# Nanobody variants against a bacterial MptE-like protein

The target was a bacterial 6-hydroxymethylpterin diphosphokinase MptE-like domain-containing protein.

Target sequence: MQKYKDRHKGQRCFIIGNGPSLRQMDLGPLNNEFTFGLNRIYLIFPKHGFSTTYFVSVNRLVIEQCSQEILALTMPRFISWYARDYLGFAPNLFYVRDPNDGTLGFSTDPGKRIWEGATVTYVAMQLAFYMGFQQVILIGVDHSFATTGVPHKVVTSTGNDPDHFDPGYFGKNFRWQLPDLEASELFYRQAKQYFEDVGREIVDATVGGKLNVFRKVEFNTLY

Starting nanobody, numbered sequentially along the chain: QVQLVETGGGLVQPGGSLRLSCTASGYKIDEDAMNWVRQAPGKGLEWLSGIGGGGGKIYYVDSVKGRFTISRDNAKNTLYLQMNSLQPDDTAVYFCARVEIGRDTSGFRIYWGQGTQVTVSS

Predicted complex (target, then binder):
Amino acid sequence: MQKYKDRHKGQRCFIIGNGPSLRQMDLGPLNNEFTFGLNRIYLIFPKHGFSTTYFVSVNRLVIEQCSQEILALTMPRFISWYARDYLGFAPNLFYVRDPNDGTLGFSTDPGKRIWEGATVTYVAMQLAFYMGFQQVILIGVDHSFATTGVPHKVVTSTGNDPDHFDPGYFGKNFRWQLPDLEASELFYRQAKQYFEDVGREIVDATVGGKLNVFRKVEFNTLY
Amino acid sequence: QVQLVETGGGLVQPGGSLRLSCTASGYKIDEDAMNWVRQAPGKGLEWLSGIGGGGGKIYYVDSVKGRFTISRDNAKNTLYLQMNSLQPDDTAVYFCARVEIGRDTSGFRIYWGQGTQVTVSS
């Protein structure tokens, strides 16, 4: 973990959420960028001829069900400590730990702890902060879901996934937890404040997204 | 059922102090994490401070460090926020929040009180 501290000082990165808006975007320009991929983002790699610089997954159900796919990845992977029984030890595999004490913080040193918050995107923001990125650009963070219910409730999919870029993302029989969109906004505002307090920023380039926390930019203007 | 009731808000001049209280019923406050969150007019929720369950660590957002102090009195089942050096941009509704931790690391639920208004104005 220590080797990533300030590794990207002054540089920019993209955090790539998995929302359906990704289907409407030309991702080719990302080949020349530093990128964070989340959860099952690797399903998009063959279609677009790229992979992400970094990978993050902290949800135990996702890791349990996708462990072989995650182990097949070669980039640095930042994984929840509590899912270590599914992945064990591997090159470029790093564990991050949230002691689950119920506080609602933001980590400036993920080697000591992280706050998993309500979304894996928040974990990626803490990693990007630690790595020294000057600007973090969000894409695919649609901040809306067609599937409804009590936040964090475990559901089993019965067919195509309407809430992600790939219909097979959480396909038939996949178990997953409903998002807590309101709690995620609290954490996103906290991440925003931490970046801005040191003259850095998070901006939102998601096409058609419903998240209103970050300054909006048009993806096509970033090149 | 868990209930959280905040008291102690009011009107105070810039530079002044207030002490907020949050009394819990339906559980013991020393078992779960307790947090203070505020919402300024026309803005979103802002986390300020938290104290972890079971004698856990205390955390503050940088903007309130040195001015605000979180504490709890387990005998009274009450969470406190001492706020000093208040400025107009501290004007908000202040909520206490209990975090119920689920089985998985990302499976928690936040229970909110009804809030107490703090207004800092000359």

All structures and binding outcomes here were predicted, and none has been checked by experiment.

## G52Y

G52Y placed a tyrosine in CDR2, where the glycine had only grazed target D101 and T103. The variant came out behind the starting design in the prediction. It could not be placed reliably on the target, perhaps because an aromatic ring needed more room than this loop allowed. The starting design remained the baseline.

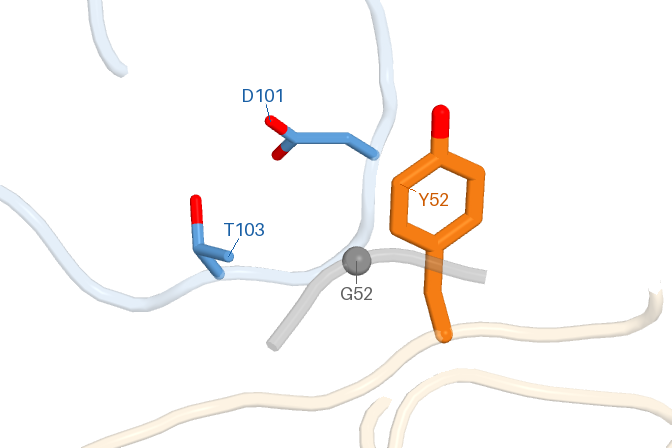
G52Y beside target D101 and T103, with the old residue in gray, the new one in orange and target residues in blue. Throughout, dashed lines are the polar contacts of just the one model drawn; the text counts only contacts that most of the models share.

## Y59W

Y59W enlarged a CDR2 aromatic that lay against target T103 and W115 and hydrogen-bonded to target R113. Computed binding was essentially unchanged, and tyrosine stayed. The tryptophan rested on target D101 and T103, giving up R113 and W115, while several contacts shifted elsewhere. The gains and losses may simply have cancelled.

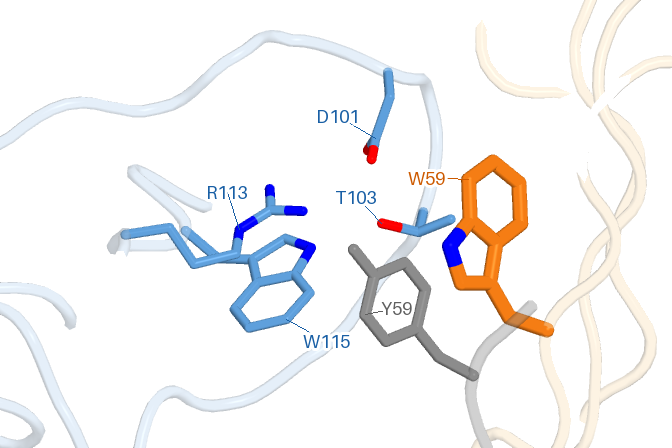
Y59W with target D101, T103, R113 and W115.

## I101F

In CDR3, I101F replaced an isoleucine that lay along target N100, D101 and G102. The mutation was computed to be unfavorable and was dropped. No dependable complex emerged, suggesting that a rigid phenyl ring fitted this stretch less readily than a smaller aliphatic group.

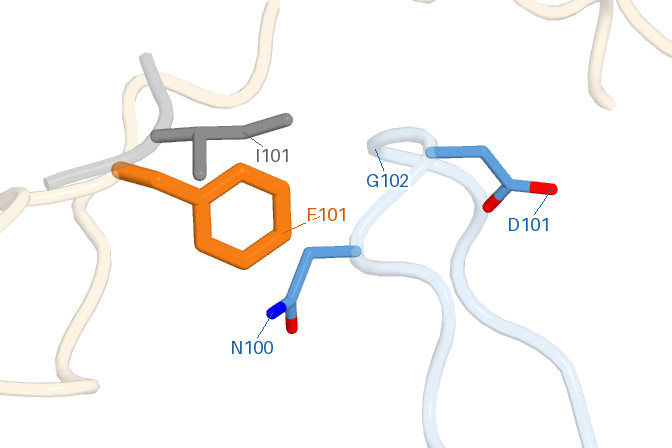
Binder mutation I101F with target N100, D101 and G102.

## G55S

G55S gave a small polar side chain to a CDR2 position with no consistent target contact. Computed binding went up sharply, and this variant became the baseline.

The serine itself only brushed target D101. Elsewhere, binder F108 gained packing against target H152 and A183 while losing its contact with G117 and its backbone hydrogen bond to H152, and binder I101 lost touch with target D101. These changes did not readily explain so large a gain. One possibility is that replacing a flexible glycine steadied CDR2.

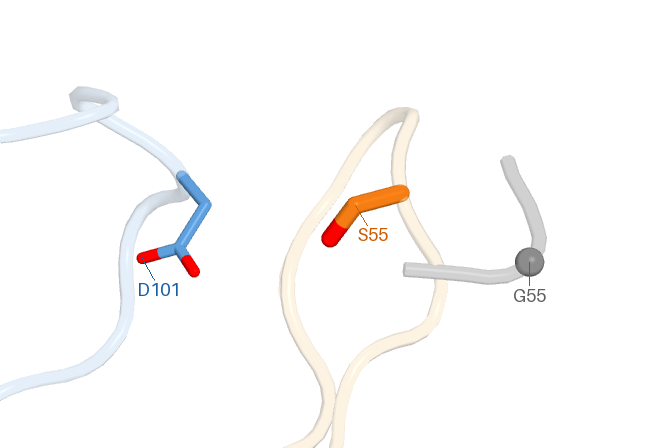
G55S near target D101, with the old binder laid onto the new pose.

## F108T

F108T removed the CDR3 ring that now rested on target H152 and A183. The variant fell far behind the baseline in the prediction and was discarded. It had no well-defined binding mode. Threonine was probably too short and too polar to cover the surface that phenylalanine had buried.

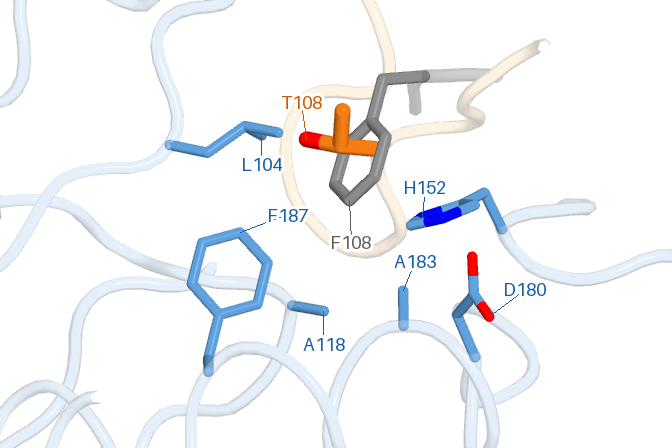
F108T laid onto the earlier design's pose, with target L104, A118, H152, D180, A183 and F187.

## G52A

G52A added just a methyl group to the CDR2 glycine that skirted target D101 and T103. This was computed to be favorable, and it joined G55S in the baseline. The alanine settled against target D101; in the framework, binder D62 gained contact with target Y194 and binder W47 lost target Q190. Set beside G52Y, the result suggested a small gap that a methyl could fill but a ring would overcrowd.

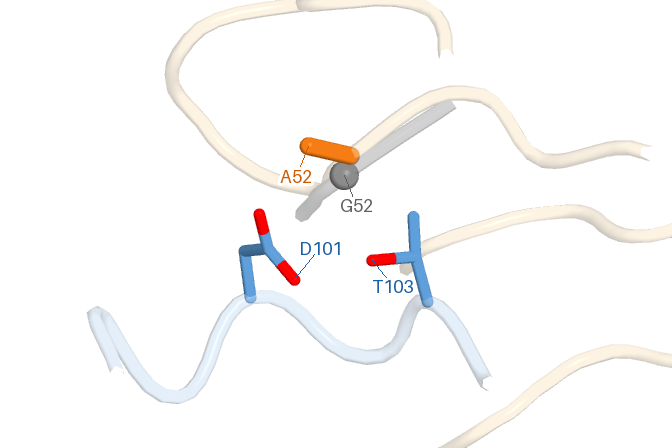
G52A with target D101 and T103.

## G107S

G107S altered a CDR3 glycine in glancing contact with target H152 and Q177. The prediction put it level with the baseline, so it was not kept. Serine made closer contact with target H152, apparently too little to matter.

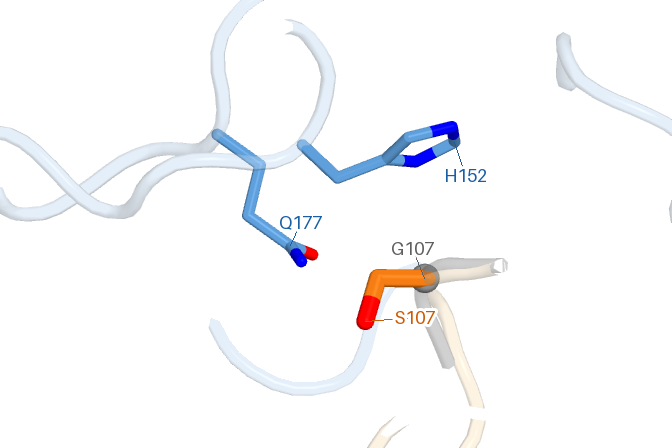
G107S with target H152 and Q177.

## G102L

The binder's own G102, in CDR3, had no lasting contact with the target before G102L gave it a hydrophobic side chain. The variant came out ahead in the prediction. The leucine reached target H152, although neighboring binder I101 lost its contact with target G102. Covering part of the histidine ring likely outweighed that loss. The baseline now carried G52A/G55S/G102L.

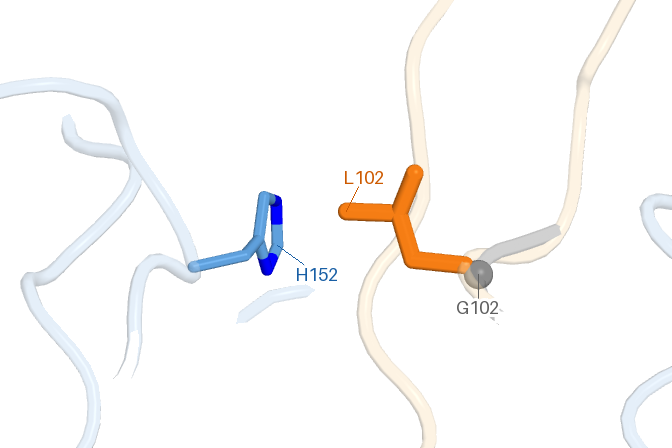
Binder mutation G102L with target H152.

## Y59E

Y59E put an acid in place of the CDR2 tyrosine that lay against target T103, R113 and W115 and hydrogen-bonded to the arginine. Computed binding went down, and the tyrosine was retained.

Glutamate still touched target T103 and W115 and formed a salt bridge with R113, but the main-chain hydrogen bond between binder G53 and target D101 disappeared. Since tryptophan had been tolerated here, aromatic bulk may have mattered more than charge pairing, which must repay the cost of stripping water from both partners.

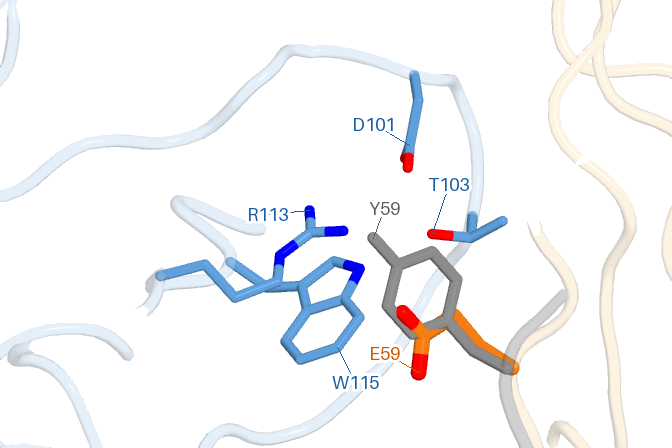
Y59E with target D101, T103, R113 and W115.

## G50D

G50D introduced aspartate at a CDR2 glycine lying just within reach of target T103. It was computed to be strongly unfavorable and was set aside. No trustworthy pose was found. A carboxylate here may have been both cramped and cut off from water, though this variant could not separate size from charge.

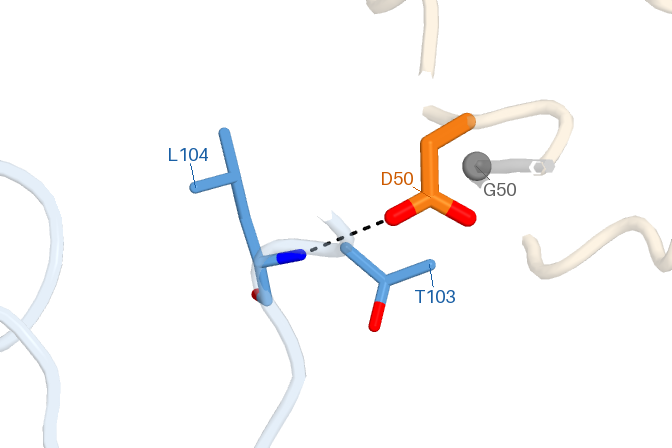
G50D with target T103 and L104.

## N35P

N35P replaced the CDR1 asparagine that hydrogen-bonded to the backbone of target G102 and leaned on target L104. Computed binding dropped steeply, leaving the baseline as it was. The modelled complex was uncertain. Proline cannot donate a hydrogen bond and fits poorly within a β-strand, so both the contact and the local fold may have suffered.

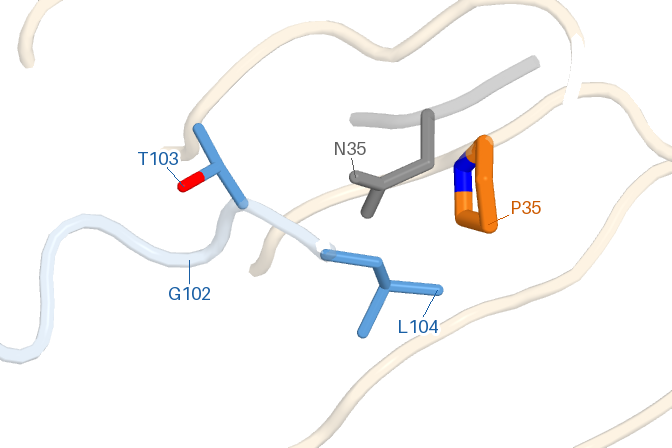
N35P with target G102, T103 and L104.

## S106R

S106R put a long, positively charged side chain on CDR3, where serine had lightly touched target N100 and E116. Computed binding hardly moved, and serine was kept. Yet the arginine lay against target Y82 and N100, hydrogen-bonded to the backbone of D98 and formed a salt bridge with E116. The cost of ordering and desolvating such a flexible side chain plausibly consumed what these contacts offered.

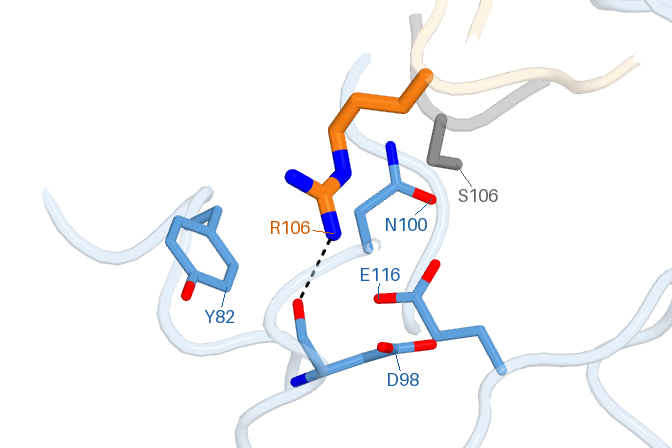
S106R with target Y82, D98, N100 and E116.

## V99Y

V99Y exchanged the CDR3 valine nestled against target G102 and L104 for tyrosine. The prediction left this variant far behind, and it was not carried forward. No convincing arrangement of the two proteins resulted, most likely because the ring could not fit where valine met the target loop.

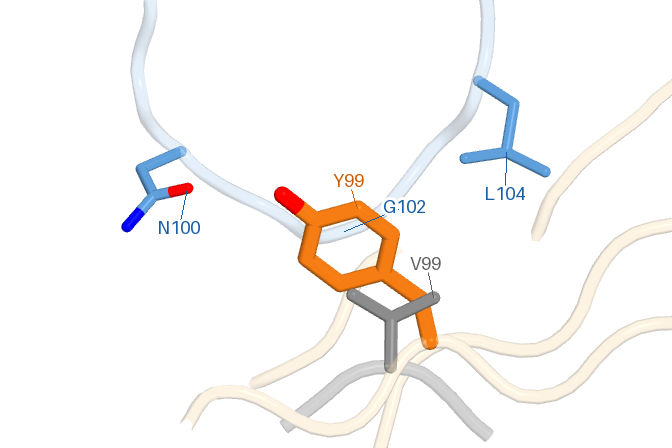
V99Y with target N100, G102 and L104.

## I101V

I101V trimmed one carbon from the CDR3 isoleucine, which in this baseline rested on target N100. The mutation was computed to be neutral, and isoleucine stayed. Valine preserved the same contact. Together with I101F, this suggested that the position could spare a little bulk more easily than accept a ring.

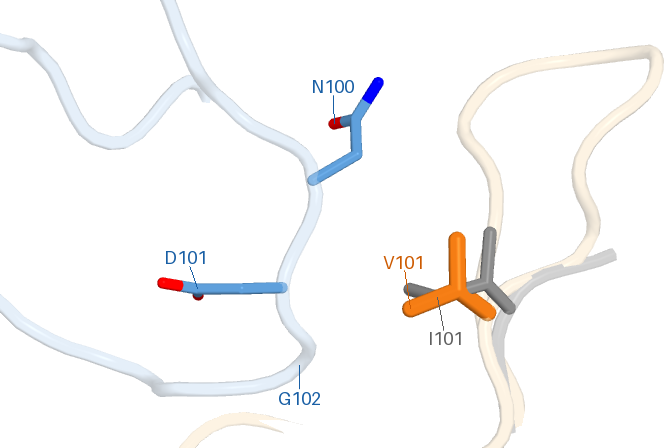
Binder mutation I101V with target N100, D101 and G102.

## G53A

G53A added a methyl to the CDR2 glycine whose backbone hydrogen-bonded to that of target D101. The variant roughly tied with the baseline in the prediction and was not adopted. The bond persisted with alanine, as might be expected of an interaction that uses no side-chain atoms.

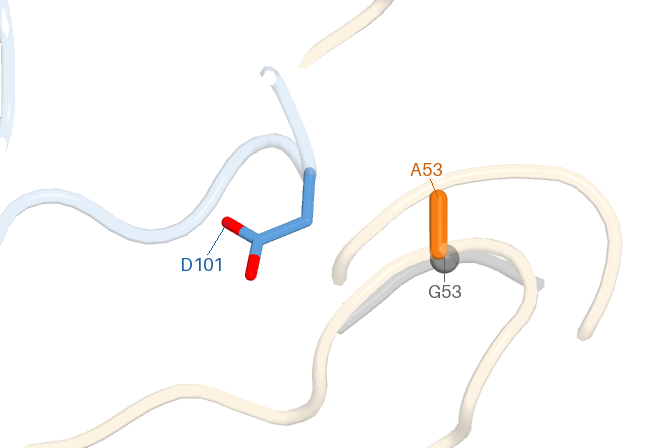
G53A with target D101.

## V99I

V99I lengthened by one carbon the CDR3 side chain that met target G102 and L104. Computed binding went down, so valine remained. Isoleucine touched the same residues, and the contacts alone did not account for the loss. With V99Y, it pointed to a space that valine already filled.

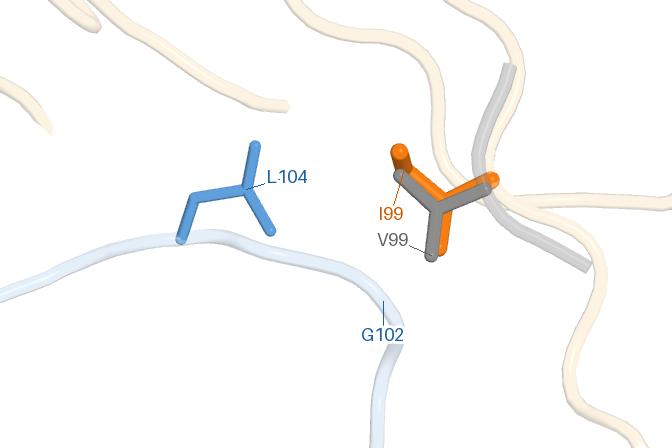
V99I with target G102 and L104.

## G52A/G55S/G102L and what the target favored

The best design was G52A/G55S/G102L. It came out far ahead of the start in the prediction, with a confidently modelled interface.

Final sequence: QVQLVETGGGLVQPGGSLRLSCTASGYKIDEDAMNWVRQAPGKGLEWLSGIAGGSGKIYYVDSVKGRFTISRDNAKNTLYLQMNSLQPDDTAVYFCARVEILRDTSGFRIYWGQGTQVTVSS

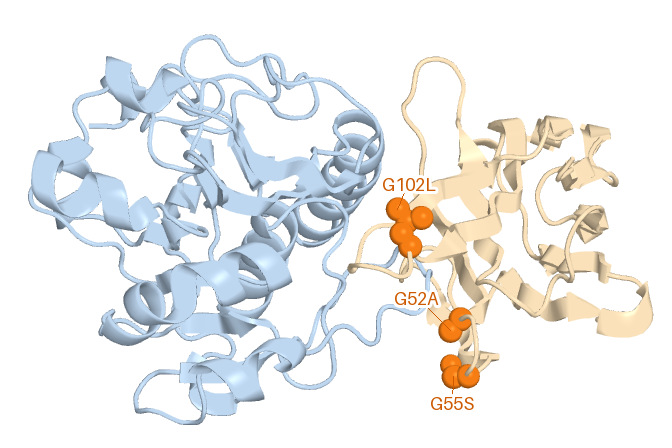
The final complex, with the target in pale blue, the binder in pale orange and the side chains of G52A/G55S/G102L as orange spheres.

The predictions favored a close fit around the target loop from N100 to G105, held by binder A33, N35, W47, A52, G53, Y59, V99 and I101. Among the residues compared, they preferred glycine at binder position 50, alanine at 52, valine at 99 and a hydrogen-bonding asparagine at 35. Position 59 did best with an aromatic, and 101 with isoleucine or valine. Serine at 55 brought the largest computed gain despite scant contact.

A second patch, around target H152, favored hydrophobic cover: leucine at binder position 102 and phenylalanine at 108. In the final model, that phenylalanine also reached target A118, A183 and F187 and again made its backbone hydrogen bond to H152. Binder T105 met target Q177, and framework L45, V61 and D62 met the target helix bearing L186 and Y194, but these positions were not varied.

The predictions disfavored aromatic rings at binder positions 52, 99 and 101, even modest extra bulk at 99, acids at 50 and 59, proline at 35 and threonine at 108. New salt bridges brought no computed advantage. Every gain came from replacing a glycine that made little or no contact, though not every such replacement helped.